Designing a minibinder for the IPT/TIG domain-containing protein from Boletus

Target sequence: MFAKLSALALFLASAAAQSTITVPDQADWGDVILVKFGGFVKDVFGGNVNVDLILTGMNTPQTYLIGYQTPVYSGVIKVVLPYVVDQGAQYQLVAANLNEGYDYARSNIITVN

Starting binder sequence: DEEIRLRIPAPAGADVDITVDADRGQRYVLVRVGDRDVIVILPGVDDDVPIDATAVDEVRDGEPVLRLTIRWPRRR

Modelled complex:
């Protein structure tokens, strides 16, 4: 039986309940990109949500951890693409908790040139 | 000390190769597990900072994982 308080909390937060990540469609390696985070709210103690930022290859075996326990909030955050990423490949930026093994959100696809 | 700890899905006993390197001032740890590369970027870590990177087989929620621990001394 689902709790009705959960439905009420979801009802009040439904317009902003989903976590989202938006990245540019393309970037060059070594660029600073602007990443838009949505639905990341401060915890009950006023702190930011700390996430692991992962650039994961769509059809390549490479995964880059580019931000460890990075504080994020709804808004635009600058993220540096490392020089070591494969050029000409497609990625998604993922906000995750790698220690606990779950994802908060995945971005649109970005091509790194 | 600063520390990064993560868990990577991997078969138990998988071959693991760990390399600590730098490219144009970016320190990183390259972990090769099976056919996958996991690259951990260490922002703001100078080339002369010693990096300790270790991997241990682990079972998490009934699934085999590789627990990677990367440590280096804090500079302030």
């Amino acid at each position: 039986m689902f709790a009705k308080l959960s439905a009420l909390a979801l009802f009040l937060a439904s317009a902003a309940a989903q976590s989202t990540i938006t990245v540019p469609d393309q970037a060059d390696w070594g660029d600073v990109i602007l990443v838009k985070f949505g639905g990341f709210v401060k915890d009950v103690f006023g702190g930011n949500v700390n996430v692991d930022l992962i650039l994961t290859g769509m059809n390549t075996p490479q995964t880059y951890l580019i931000g460890y326990q990075t504080p994020v909030y709804s808004g635009v955050i600058k993220v540096v693409l490392p020089y070591v990423v494969d050029q000409g490949a497609q990625y998604q930026l993922v906000a995750a908790n790698l220690n606990e093994g779950y994802d908060y959100a995945r971005s649109n696809i970005i091509t790194v040139n | 000390d600063e520390e990064i700890r993560l868990r990577i899905p991997a078969p138990a006993g998988a071959d693991v190769d760990i390399t600590v390197d730098a490219d144009r001032g970016q320190r990183y740890v390259l972990v090769r597990v099976g056919d996958r590369d996991v690259i951990v970027i260490l922002p703001g870590v100078d080339d002369d900072v010693p990096i300790d990177a270790t991997a241990v087989d682990e079972v998490r929620d009934g699934e085999p994982v590789l627990r990677l621990t990367i440590r280096w001394p804090r500079r302030r």

Every structure and every effect on binding described here is predicted by computation, not measured.

Round 1. Q: The binder's I39 lies against target Q62 and Y64 and pairs its backbone with T63 and L65. What does I39F do?
A: It comes out ahead in the prediction and becomes the running best. F39 keeps those contacts and also reaches target V84, although a few contacts elsewhere drop away. The broader ring probably covers this partly hydrophobic patch better.

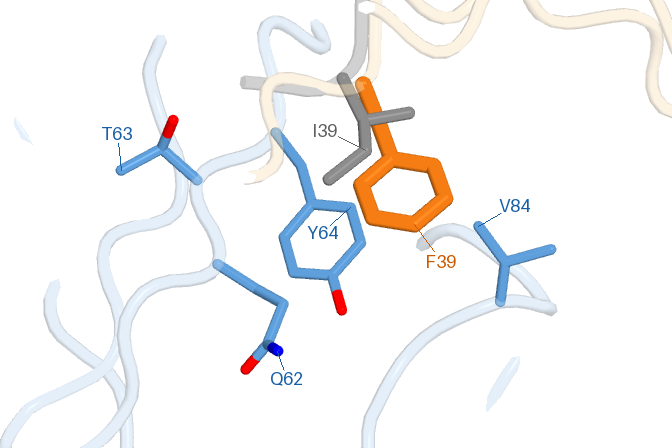
I39F, with the old side chain in gray, the new one in orange, and target Q62, T63, Y64 and V84 in blue. These views use one predicted model apiece and draw its polar contacts as dashes; the discussion ignores those that don't recur across predictions.

Round 2. Q: Binder F39 rests on target Q62, Y64 and V84, while binder V40 only grazes target L65. How do F39H and V40A fare together?
A: The pair falls behind in the prediction and is dropped. H39 keeps the backbone pairing but leaves target Q62, and A40 settles against target L65. A smaller, more polar ring may suit the patch less well, though either swap could be responsible.

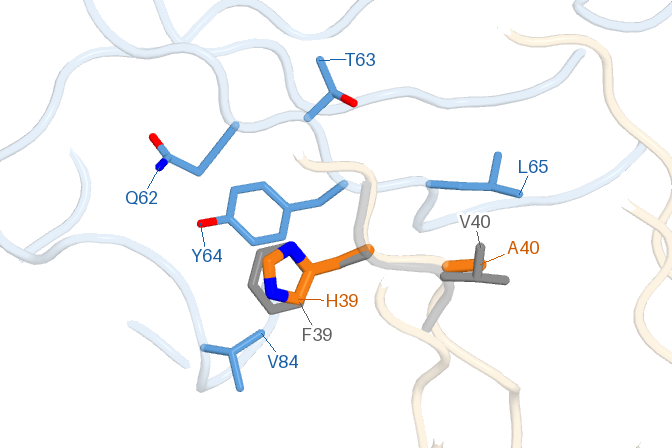
F39H and V40A beside target Q62, T63, Y64, L65 and V84.

Round 3. Q: Binder R60 hydrogen-bonds to the backbone of target N99. What follows from R60F?
A: The prediction puts it ahead, so it joins the running best. F60 lies against target E100, while binder R7 gains hydrogen bonds to target L98 and N99, and binder R67 bonds to N99 too. The ring may help seat this target loop against the binder.

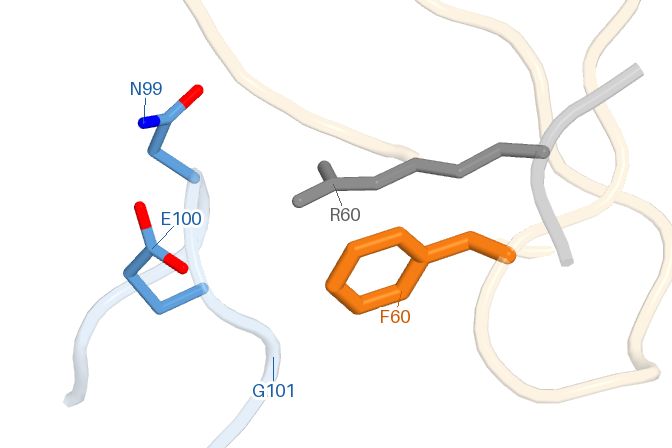
R60F near target N99, E100 and G101.

Round 4. Q: Binder Q26 touches target P82 and Y83 and bonds to the Y83 backbone, while binder F39 covers target Q62, Y64 and V84. What about Q26L with F39W?
A: This design comes out behind in the prediction. L26 contacts target P82 and V84 but gives up Y83, and W39 hydrogen-bonds to target Q62. The lost backbone bond or the bulk of tryptophan could explain the result.

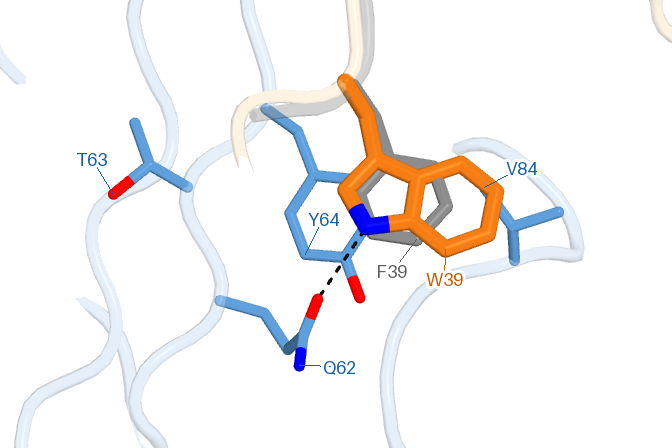
F39W with target Q62, T63, Y64 and V84.

Round 5. Q: Binder D37 pairs its backbone with target P61 and T63 and leans on Q62. Does D37N matter?
A: The two designs are about level in the prediction, and the running best stands. N37 keeps the pairing and hydrogen-bonds to target Q62. Removing the charge and adding that bond seem to count for little here.

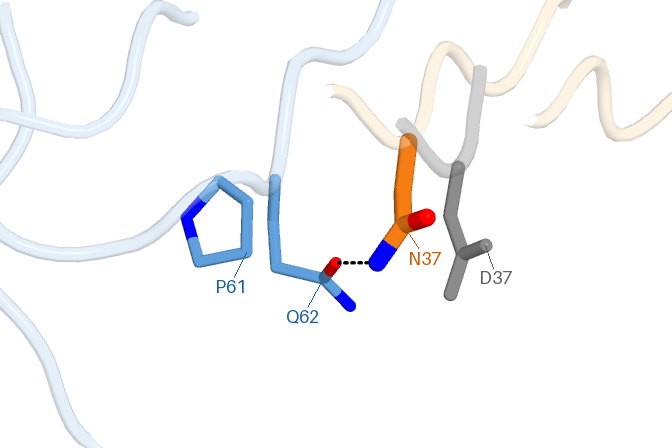
D37N next to target P61 and Q62.

Round 6. Q: Binder L6 touches target L98, and binder D37 runs along target P61, Q62 and T63. What happens when L6I accompanies D37N?
A: Together they come out ahead in the prediction, and both are carried forward. I6 contacts target L65 and Y68 as well as L98, and N37 again bonds to target Q62. Since D37N alone changes little, the gain probably depends on isoleucine fitting this hydrophobic cluster.

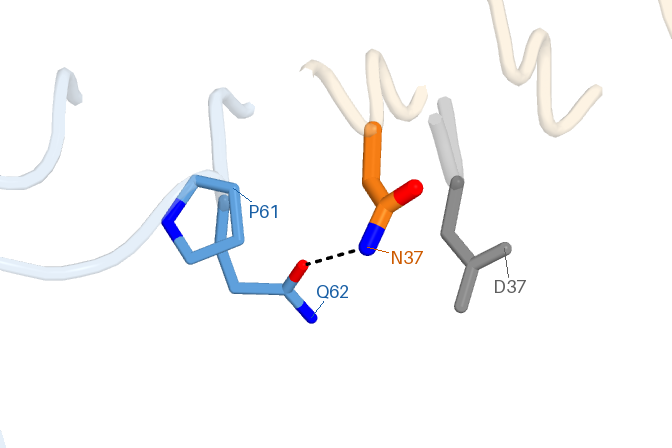
D37N, one of this round's swaps, with target P61 and Q62.

Round 7. Q: Binder R5 bonds through its backbone to target Y68, and binder R7 bonds to the backbones of target L98 and N99. How do R5S and R7I fare?
A: They land far behind in the prediction. S5 keeps its bond, but I7 loses both and only brushes the two target residues. A looser hold on that loop is a plausible cause, though this round cannot separate the swaps.

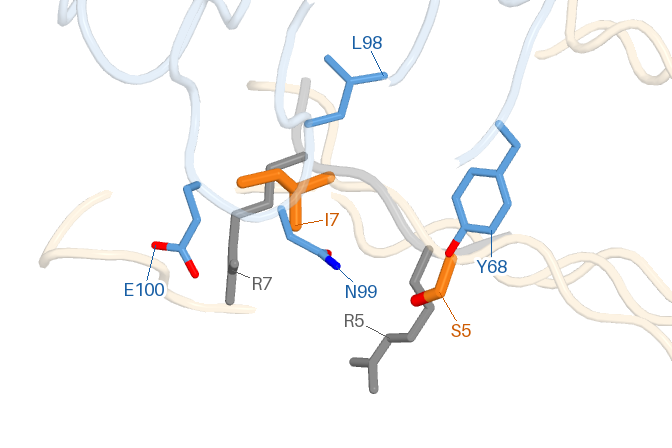
R5S and R7I with target Y68, L98, N99 and E100.

Round 8. Q: Binder R5 uses its backbone to bond to target Y68. What does R5L do by itself?
A: It comes out behind in the prediction. The bond survives, while binder V40 loses target L65 and binder R67 loses target N99. The cost may be indirect, as the swapped residue's own contact does not explain it.

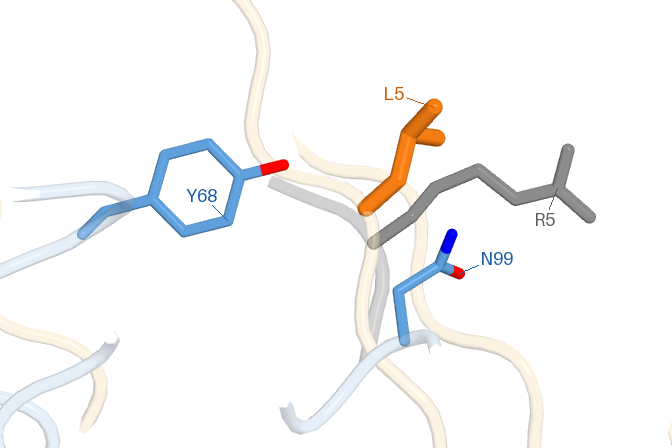
R5L near target Y68 and N99.

Round 9. Q: Binder N37 hydrogen-bonds to target Q62, and binder I41 nestles among target L65, I66 and P82. What comes of N37L with I41F?
A: The prediction is roughly unchanged, and neither is kept. L37 touches target Q62 without the hydrogen bond, and F41 rests on target Y64 and P82. Both retain their backbone pairing, which may explain the tolerance, although opposing effects could also cancel.

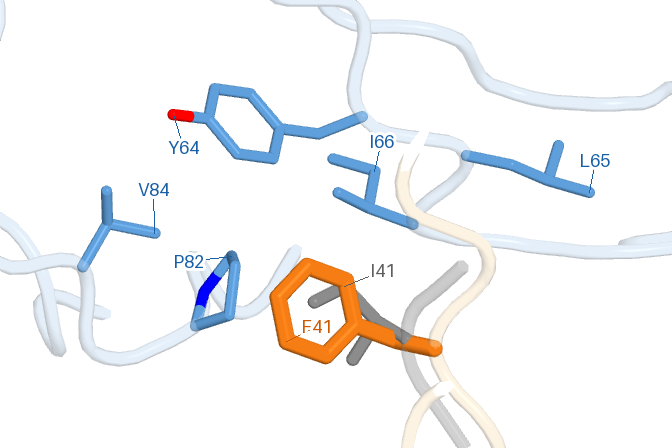
I41F among target Y64, L65, I66, P82 and V84.

Round 10. Q: Binder R7 bonds to the backbones of target L98 and N99. How does R7L compare?
A: The prediction places it far behind the running best. L7 still pairs with target L98 but touches N99 without a hydrogen bond. Arginine appears important here, perhaps for its combination of reach, charge and hydrogen bonding.

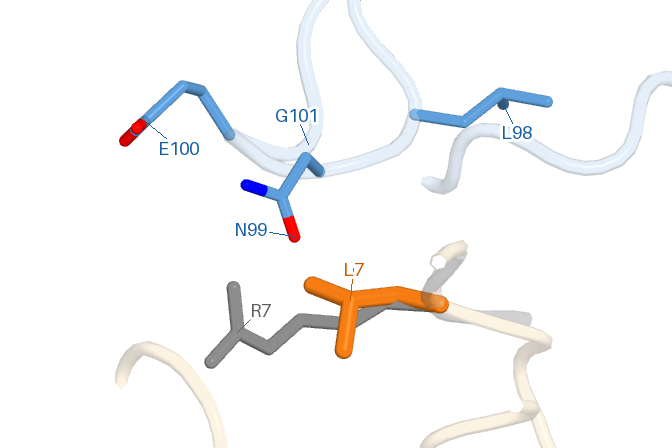
R7L beside target L98, N99, E100 and G101.

Round 11. Q: In the running best, F39 lies on target Y64 and pairs with target T63 and L65. What is the effect of F39E?
A: It ends up behind in the prediction. E39 has the same partners, though binder N37 loses its bond to target Q62. A charged carboxylate is probably a poorer neighbor for the tyrosine than a phenyl ring.

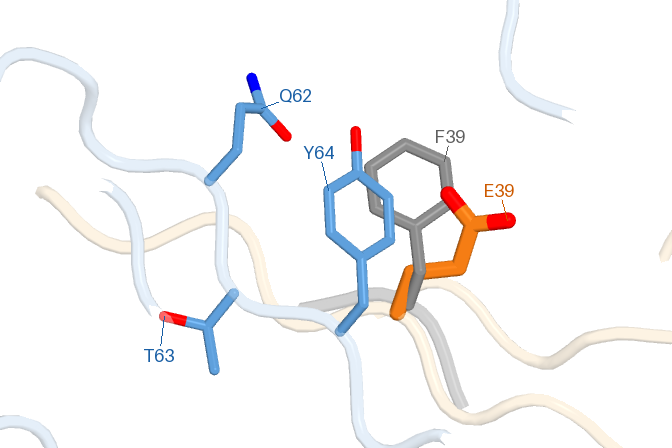
F39E with target Q62, T63 and Y64.

Round 12. Q: Binder E3 makes only glancing contact with target Y68. Does E3N make a difference?
A: It comes out about even in the prediction and is not adopted. N3 is just as marginal a neighbor, suggesting that this position contributes little to the interface.

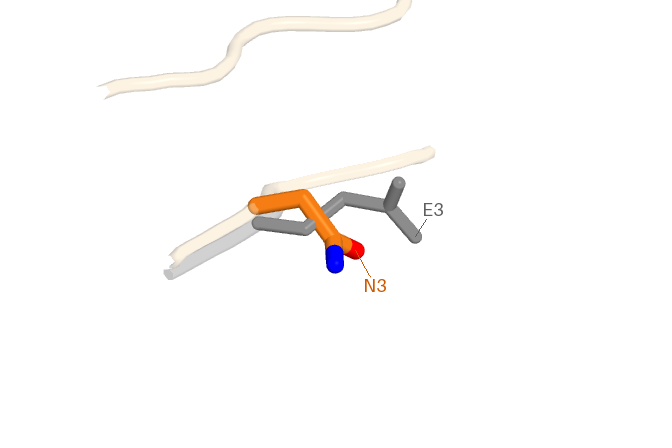
E3N, with no target residue close enough to be drawn.

Round 13. Q: Binder I6 contacts target L65, Y68 and L98, while binder R36 skims target P61. What do I6V and R36F bring?
A: The combination trails in the prediction. V6 no longer reaches target L65, and F36 meets target K4 and L5. Valine may underfill the hydrophobic cluster, but R36F could also contribute.

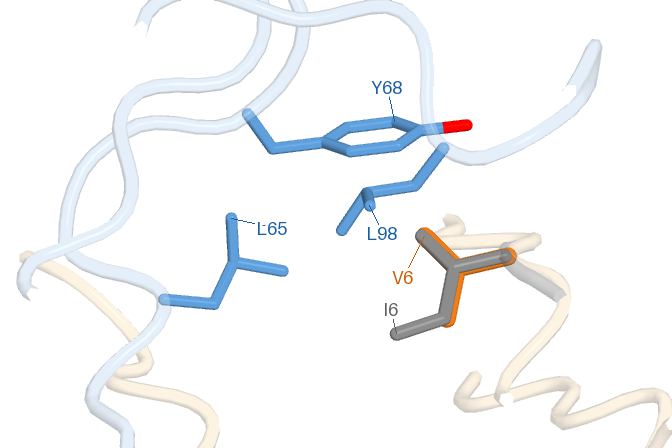
I6V with target L65, Y68 and L98.

Round 14. Q: Binder F60 sits against target E100. Where does F60N leave the design?
A: It slips behind in the prediction. N60 gives up that contact and scarcely reaches target N99. A short polar side chain probably offers this loop too little surface.

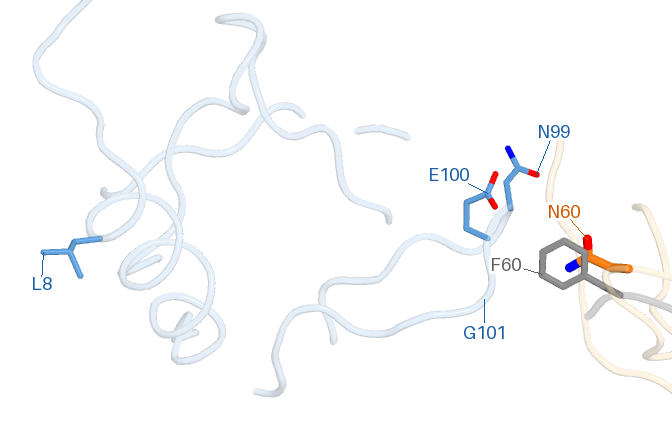
F60N near target L8, N99, E100 and G101.

Round 15. Q: Binder E3 grazes target Y68, which also bonds to the backbone of binder R5. How do E3Q and R5E perform?
A: In the prediction they come out behind. Both new residues meet target Y68 as before, so their contacts offer no explanation. Losing arginine at position 5 may matter, as with R5L, but the swaps are not separated here.

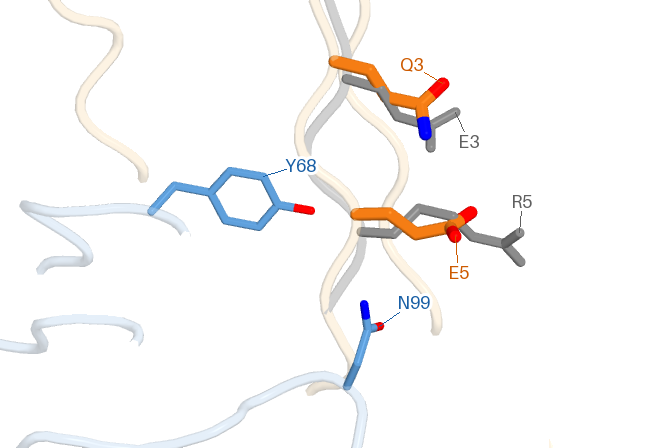
E3Q and R5E with target Y68 and N99.

Round 16. Q: Binder R7 holds the backbones of target L98 and N99, and binder R36 is just within reach of target P61. What happens with R7H and R36F?
A: The design comes out far behind in the prediction. H7 keeps both bonds and touches target F11 and N99, F36 meets target S6, and binder R67 loses target N99. Although R36F clouds the comparison, those two bonds alone seem unable to stand in for arginine.

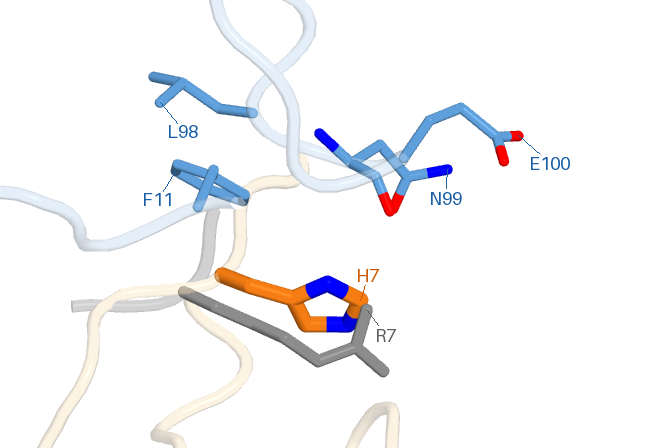
R7H among target F11, L98, N99 and E100.

Round 17. Q: Binder R5 has its backbone bond to target Y68. What about the polar, uncharged swap R5Q?
A: It finishes behind in the prediction. Q5 preserves the bond, again leaving the result unexplained by local contacts. Every replacement tried here removes a positive charge, so a longer-range electrostatic effect is possible.

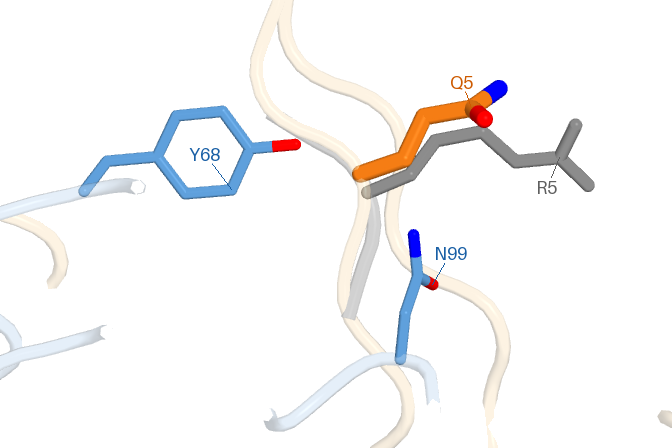
R5Q near target Y68 and N99.

Round 18. Q: Binder F39 rests on target Y64 and pairs with target T63 and L65. How does F39L fare?
A: Leucine comes out behind in the prediction. L39 keeps the same partners, which suggests that hydrophobicity alone is not enough and that the flat phenyl ring better matches the tyrosine.

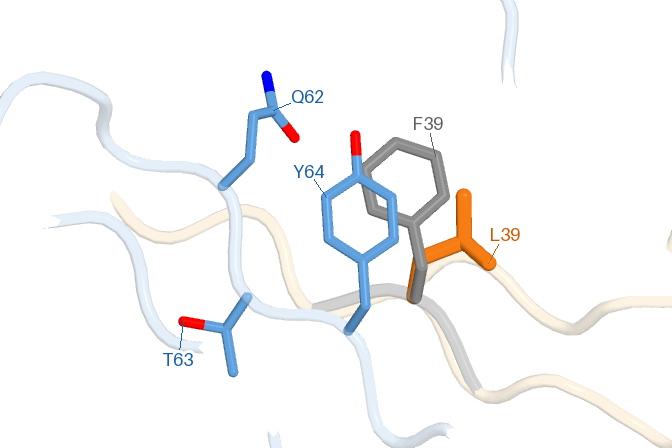
F39L with target Q62, T63 and Y64.

The overall best is the design from round 6, carrying L6I, D37N, I39F and R60F. It comes out far ahead of the start in the prediction, and its interface is modelled with confidence.

Final binder sequence: DEEIRIRIPAPAGADVDITVDADRGQRYVLVRVGDRNVFVILPGVDDDVPIDATAVDEVFDGEPVLRLTIRWPRRR

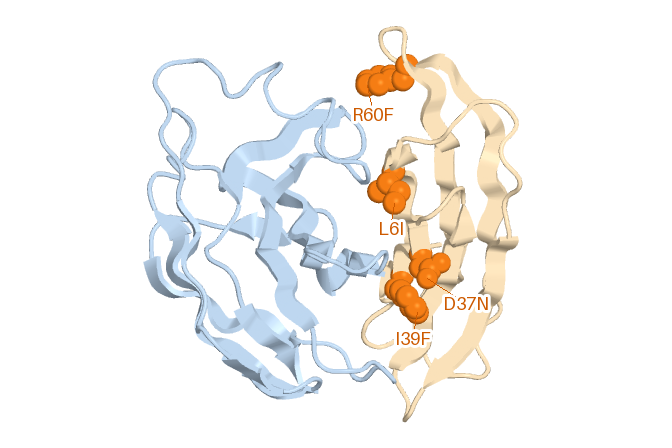
The final complex, with the target in pale blue, the binder in pale orange, and side chains that differ from the start as orange spheres.

The predictions favor a binder strand whose positions 37, 39 and 41 pair backbone to backbone with target P61, T63 and L65. On that strand, phenylalanine is preferred at 39, against target Y64, while 37 appears tolerant and 41 carries a hydrophobic side chain toward target P82. Elsewhere on the binder, they favor isoleucine at 6 for target L65, Y68 and L98, arginine at 7 for target L98 and N99, phenylalanine at 60 against target E100, and arginine at 5 beside target Y68.

Above all, the predictions argue against replacing binder R7, since every design without it falls far behind. They also disfavor replacing binder R5, putting an aliphatic or acidic residue at 39, and trading the ring at 60 for a small polar side chain.